Mutating a nanobody against UPF0102 protein CVT95_12795

The target is UPF0102 protein CVT95_12795, from Bacteroidota: MIHKQIIGKKGEQLAVDYLISNNYKICHKNWRKGKDEIDIIALEDDFIIFVEVKTRTSDFFGQPESFVNQRKQENMIRAANAYVEEKDIDKEVRFDIISIILSNNKTSLKHIKDAFNALS

The starting nanobody, numbered sequentially along its chain, is: QVQLQESGGGLVQAGGSLRLSCATSTHTSSRYSIAWFRQAPGKEREFVAVLRLSDGSTDYANSVKNRFTISRDNAKNTVYLQMNSLKPEDTAVYYCAAGNIRFRSVGPPFFPNWGQGTQVTVSS

Computed backbone of the complex, before any changes:
Amino acid sequence: MIHKQIIGKKGEQLAVDYLISNNYKICHKNWRKGKDEIDIIALEDDFIIFVEVKTRTSDFFGQPESFVNQRKQENMIRAANAYVEEKDIDKEVRFDIISIILSNNKTSLKHIKDAFNALS
Amino acid sequence: QVQLQESGGGLVQAGGSLRLSCATSTHTSSRYSIAWFRQAPGKEREFVAVLRLSDGSTDYANSVKNRFTISRDNAKNTVYLQMNSLKPEDTAVYYCAAGNIRFRSVGPPFFPNWGQGTQVTVSS
Repeated sequence: MIHKQIIGKKGEQLAVDYLISNNYKICHKNWRKGKDEIDIIALEDDFIIFVEVKTRTSDFFGQPESFVNQRKQENMIRAANAYVEEKDIDKEVRFDIISIILSNNKTSLKHIKDAFNALS
Repeated sequence: QVQLQESGGGLVQAGGSLRLSCATSTHTSSRYSIAWFRQAPGKEREFVAVLRLSDGSTDYANSVKNRFTISRDNAKNTVYLQMNSLKPEDTAVYYCAAGNIRFRSVGPPFFPNWGQGTQVTVSS
């Protein structure tokens, strides 16, 4: 397994563990529809939540931790619509980001709820 | 899959009125929202109005609020956009679109189904 893939898998597992510890129910991990993928799909009360996991090894990035470019947002929305139709979900949809920093000295996790609310 | 067809576009003078129609398929369920978008030359598609079929609730872009009204005729499976007090800046191709009501956002990516569009031209 390539080093970047190992870091990504560790970040995704940390995100899953975080969500479970906060009373989310995990529906799917790495759900695919065509070329689109959702990292985590989870349930919280009145919501079905589509989660993007961003894992970094340093906090020196040029972009905000909440940043998901417009193309990625559109891909996630397309995948979420397909999931909701396929599974006949009758819950409100939310898009979240879980940002994780894995460094030699620390691991930190930030859960950004409703991260796509700036979409037009 | 819902099918959408717009009609009612045309040329109108500023201050005038026009009513657009969107014929929806007979298979449209209450889980859908029907929206109008518009695209002026050289501009991105922009949200105009939405009608949520489950409860009849509506929302409008600020630029058209109090001038445009979205409504539905259940007997005809048709959604209307009544456009009053038209301005030259309302000139655009108007699109009808359908999306799942569970998405609160009203941007184009949330509407996977689109009609072909109808031209509205407002002369000064």

All structures here, and all verdicts on whether a mutation helps, harms or spares binding, come from computation rather than measurement.

The first step mutates Phe110 to Ile in the nanobody's CDR3 loop and is predicted to weaken binding. An aromatic ring gives way to a smaller, branched side chain, but neither version can be placed reliably on the target, so no contact explains the loss.

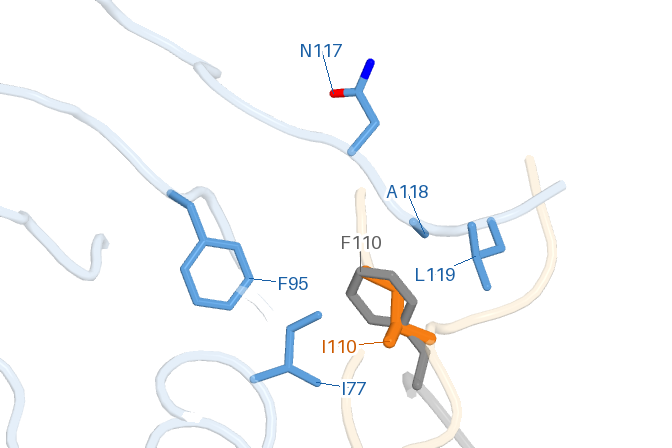
Phe110 to Ile, with the old side chain in gray, the new one in orange and target residues, including Ile77 and Phe95, in blue. Dashes in these pictures mark polar contacts in a single prediction; a bond that most other predictions lack is treated as absent in the text.

Changing Arg31 to Phe in CDR1 leaves predicted binding about the same. With either a positive charge or an aromatic ring here, the binding mode is uncertain, and the starting design stays.

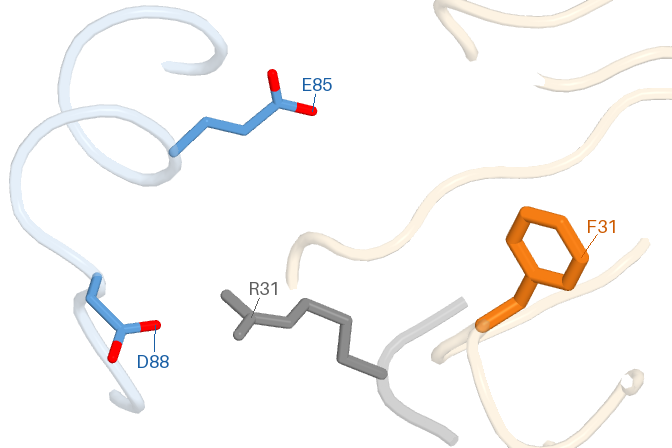
Arg31 to Phe, with target Glu85 and Asp88.

Gly107 to Tyr, in CDR3, makes no appreciable difference to predicted binding. Adding a bulky ring at a flexible position still yields no well-defined complex, and glycine is retained.

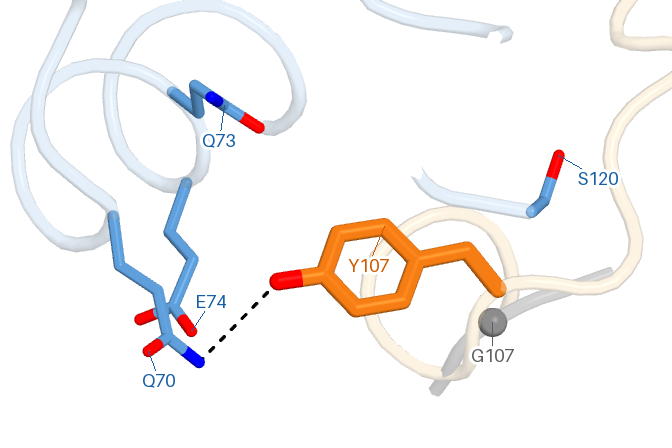
Gly107 to Tyr, with target Gln70, Gln73 and Glu74.

Next door, Pro108 to Asp is predicted to weaken binding. It removes a backbone constraint and adds a negative charge, but without a trustworthy placement the cause remains open.

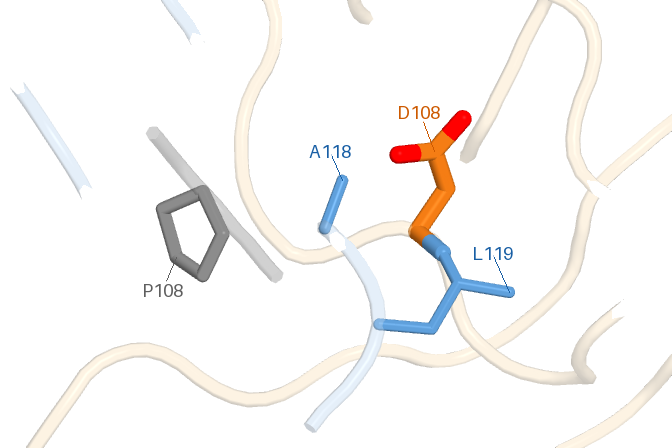
Pro108 to Asp, with the old binder laid onto the new pose beside target Ala118 and Leu119.

Mutating Arg102 to Val in CDR3 is predicted to strengthen binding greatly. The nanobody now takes up a definite position, with Val102 against target Val84, Asp90, Lys91 and Val93, and its backbone hydrogen-bonded to that of Val93. Valine is compact, hydrophobic and inclined to an extended backbone, which plausibly suits a site where a target strand meets a helix. This becomes the best design so far.

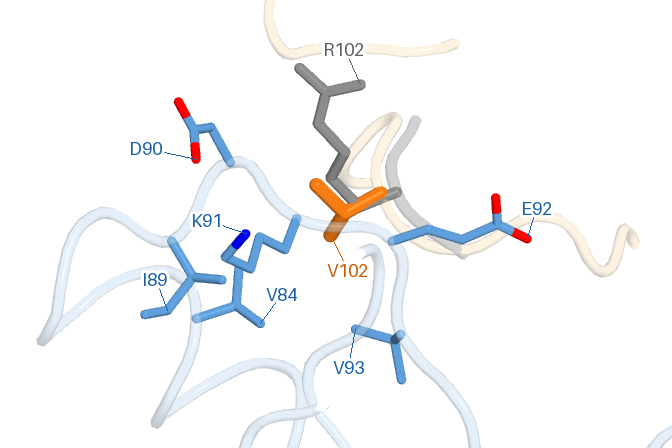
Arg102 to Val, with target Val84, Asp90, Lys91 and Val93.

The next step combines Arg31 to Lys in CDR1 with Ser105 to Thr, Pro109 to Tyr and Pro112 to Gln in CDR3, and is predicted to weaken binding sharply. Beforehand, Arg31 forms salt bridges with target Glu85 and Asp88, Ser105 hydrogen-bonds to target Asn117, Pro109 rests on target Glu74 and Ile77, and Pro112 meets target Asn81. Afterwards, the complex is no longer well defined. Replacing two rigid prolines along the target helix may be responsible, but no mutation is isolated, and the set is dropped.

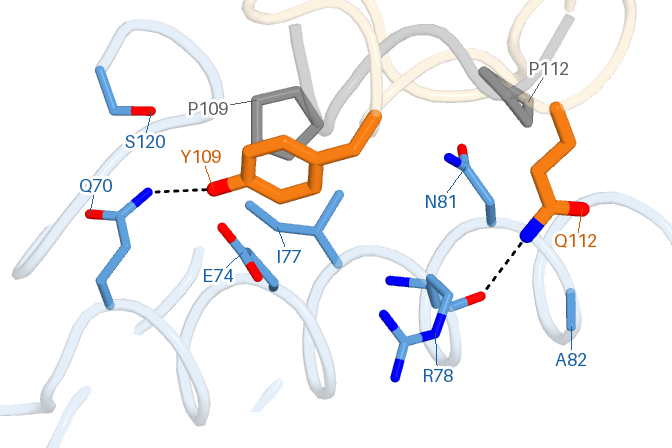
Pro109 to Tyr and Pro112 to Gln, with target Glu74, Ile77 and Asn81.

Arg104 to Glu, a charge reversal in CDR3, is predicted to weaken binding severely. The arginine lies against target Glu92 and forms a salt bridge with it, whereas the mutant has no dependable placement. Turning that attraction into repulsion is the likely cause.

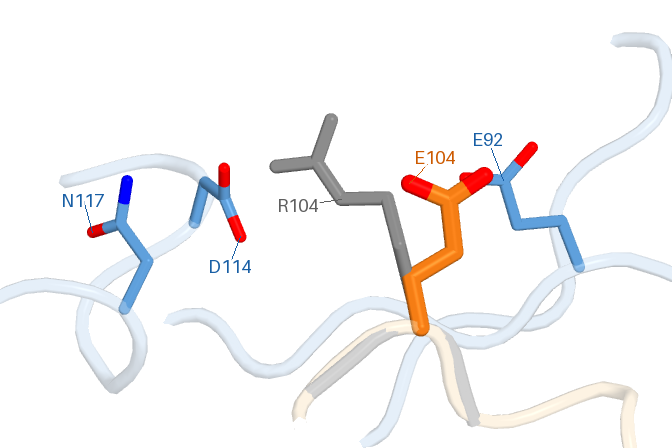
Arg104 to Glu, with target Glu92, Asp114 and Asn117.

On its own, Arg31 to Lys is predicted to strengthen binding, and it joins Val102 in the best design so far. Lysine keeps the salt bridges that arginine makes to target Glu85 and Asp88, so the contacts do not explain the gain. The result does suggest that the trouble in the earlier combination lies in CDR3.

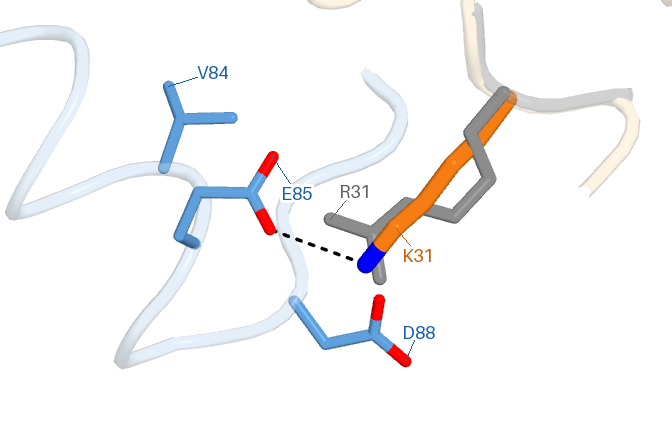
Arg31 to Lys, with target Val84, Glu85 and Asp88.

With Phe110 to Asn, binding is predicted to weaken greatly. Phenylalanine covers Ile77 on the target helix, and with asparagine the nanobody loses its clear position. A small polar amide is probably a poor partner for this hydrophobic side chain.

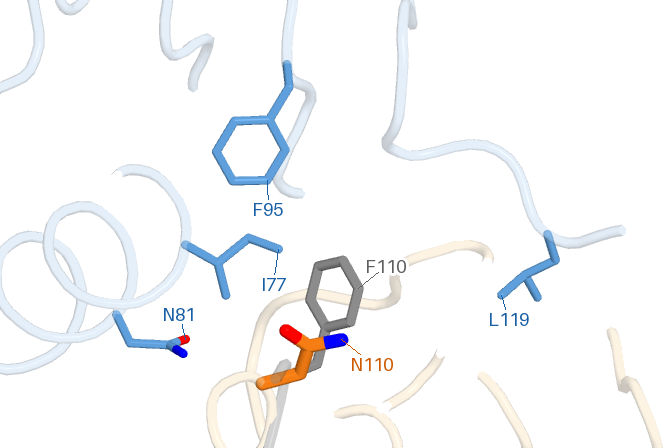
Phe110 to Asn, with target Ile77, Asn81 and Phe95.

Together, Asp55 to Ser in CDR2 and Ser105 to Gly, Pro109 to Ala and Phe110 to Tyr in CDR3 are predicted to strengthen binding. Position 55 makes no lasting target contact either way, and position 105 gives up only a glancing touch on target Ser120. Ala109 still sits against target Glu74 and Ile77, and Tyr110 keeps a ring on Ile77. Elsewhere, Lys31 loses its salt bridge to target Glu85. The contacts offer no clear reason for the gain, and no single mutation can take the credit. All four enter the best design so far.

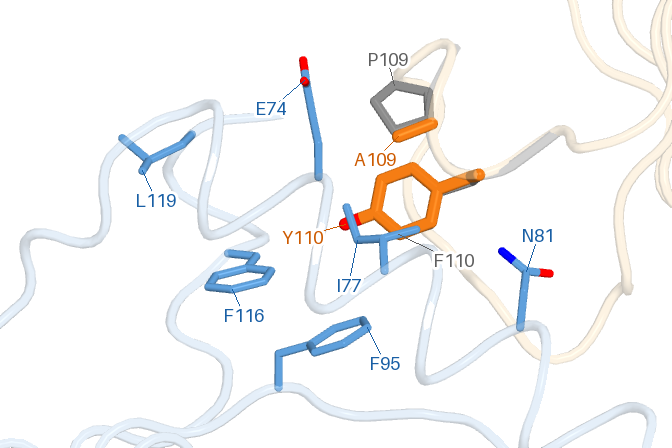
Pro109 to Ala and Phe110 to Tyr, with target Glu74, Ile77 and Phe95.

Tyr110 to Val is predicted to weaken binding drastically. The ring that lies on target Ile77 is gone, and the binding mode becomes uncertain. Since isoleucine and asparagine also fare worse than an aromatic residue here, the position seems to need a broad ring, with hydrophobicity alone being insufficient.

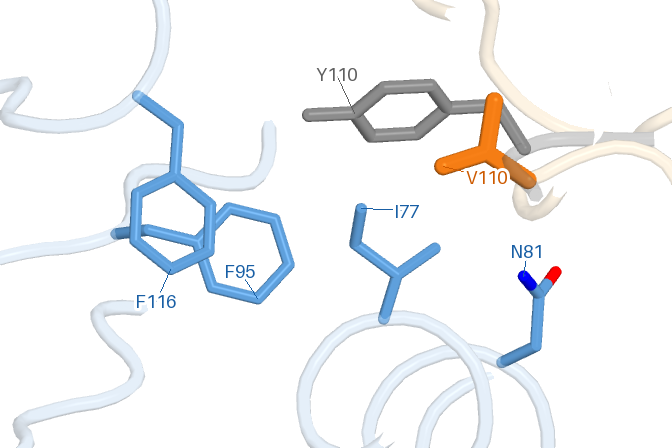
Tyr110 to Val, laid onto the earlier design's pose, with target Ile77, Phe95 and Phe116.

A step joining Asn100 to Tyr, Val102 to Ile, Phe103 to Asn and Tyr110 to Arg, all in CDR3, is predicted to weaken binding greatly. In the best design so far, Asn100 touches target Val84, while Phe103 spans Ala80, Asn81 and Val84 on the target helix and Val93 and Phe95 on its strand. The variant cannot be placed with confidence. Losing the rings at 103 and 110 plausibly strips away hydrophobic packing, though the larger residues at 100 and 102 could contribute.

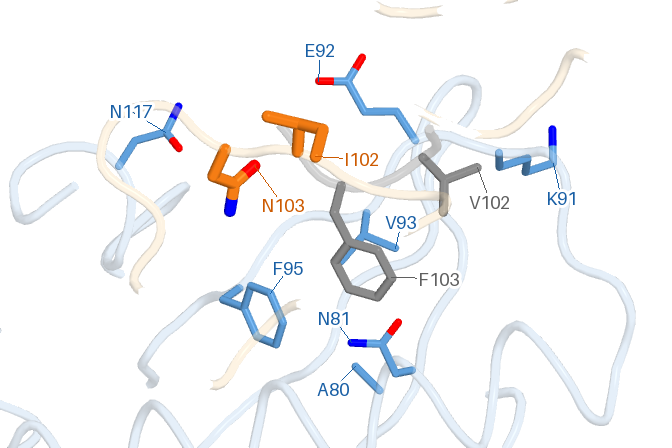
Phe103 to Asn and Val102 to Ile, laid onto the earlier design's pose, with target Ala80, Val93 and Phe95.

When Asn100 to Pro, Val102 to Arg, Val106 to Thr and Tyr110 to Phe are made together, binding is predicted to weaken sharply. The nanobody shifts on the target. Pro100 touches target Asn81 as well as Val84, and Phe110 reaches target Phe95 and Leu119 as well as Ile77, while position 106 still has no steady partner. Arg102 keeps the backbone bond to target Val93, lies along Lys91 and Glu92 and forms a salt bridge with Asp90, but lacks valine's packing on Val84 and Val93.

Nanobody Tyr32 also gains packing and a hydrogen bond with target Glu85, and nanobody Ile101 meets target Ala80. Phe103, however, comes away from target Ala80, Asn81 and Val84. The new contacts apparently fail to make up for the packing lost at 102 and 103, although the individual mutations cannot be separated.

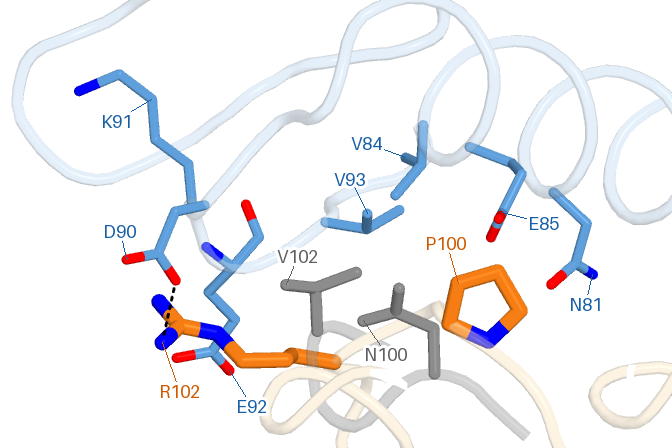
Val102 to Arg and Asn100 to Pro, with target Asn81, Val84, Asp90 and Val93.

The combination of Val102 to Leu, Phe103 to Tyr, Arg104 to Ser and Tyr110 to Val is predicted to weaken binding severely, and leaves no reliable complex. It alters both residues that pack against target Val84 and Val93, removes the charge paired with Glu92 and takes the ring off Ile77. Val110 is very damaging alone, so this step says little about the other three mutations.

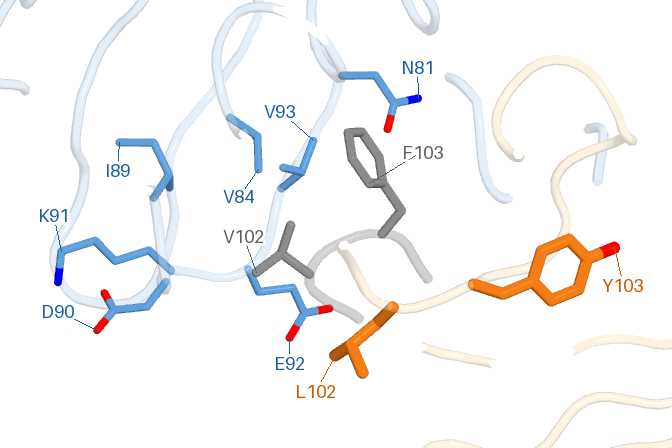
Val102 to Leu and Phe103 to Tyr, laid onto the earlier design's pose, with target Asn81, Val84 and Val93.

Lys31 to Tyr, Val102 to Ile, Phe103 to Tyr and Tyr110 to Ser are jointly predicted to weaken binding greatly. Beforehand, Lys31 only grazes target Asp88, whereas the other three positions pack against the target's helix or strand; afterwards, the nanobody's position is unclear. Losing the ring over target Ile77 may be enough to explain this, though extra bulk at 102 and a hydroxyl at 103 might also fit poorly.

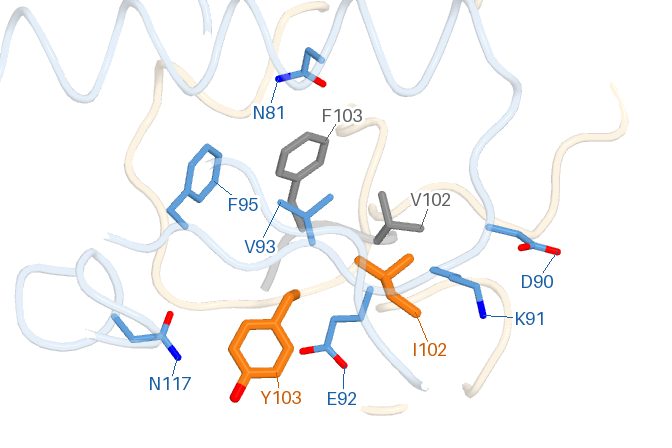
Phe103 to Tyr and Val102 to Ile, laid onto the earlier design's pose, with target Asn81, Val93 and Phe95.

Arg104 to Glu, now made in the design carrying Tyr110, is again predicted to weaken binding sharply. This time the complex remains defined, and it shows Glu104 close to the negative charge of target Glu92, where arginine forms a salt bridge. That supports repulsion as an explanation. Lys31 regains its salt bridge to target Glu85 without offsetting the loss, and Arg104 stays.

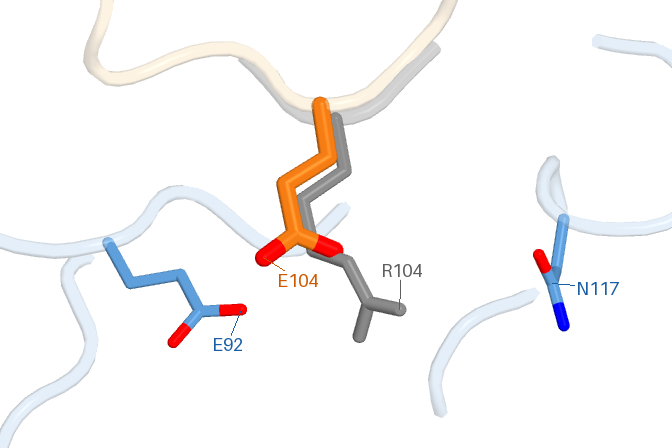
Arg104 to Glu, with target Glu92 and Asn117.

The best design overall carries Arg31 to Lys, Asp55 to Ser, Arg102 to Val, Ser105 to Gly, Pro109 to Ala and Phe110 to Tyr. It has a confidently modelled interface and is predicted to bind far more strongly than the start. Its sequence is: QVQLQESGGGLVQAGGSLRLSCATSTHTSSKYSIAWFRQAPGKEREFVAVLRLSSGSTDYANSVKNRFTISRDNAKNTVYLQMNSLKPEDTAVYYCAAGNIVFRGVGPAYFPNWGQGTQVTVSS

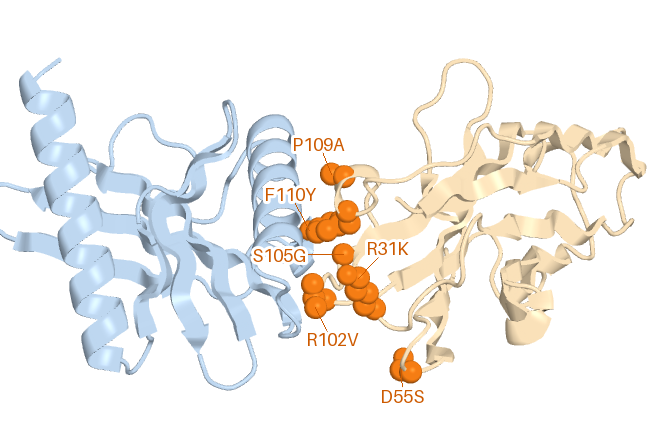
The whole final complex, with the target in pale blue, the nanobody in pale orange and side chains that differ from the start as orange spheres.

The predictions favor a binder whose CDR3 covers the target's helix from Glu74 to Val84 and the neighboring strand from Glu92 to Phe95. The clearest preferences are for valine at nanobody position 102, with its backbone bonded to target Val93, a positive arginine at 104 facing target Glu92, and an aromatic ring, Tyr or Phe, at 110 over target Ile77. Phe103 bridges helix and strand and appears worth keeping, though it is never mutated alone. Nanobody Asn100, Pro112 and a compact Ala or Pro at 109 complete the contact with the helix, and lysine is favored over arginine at 31, on the rim of the interface.

The predictions argue against a negative charge at 104, a nonaromatic residue at 110, and combinations that disturb the packing of Val102 and Phe103, even when they add contacts elsewhere.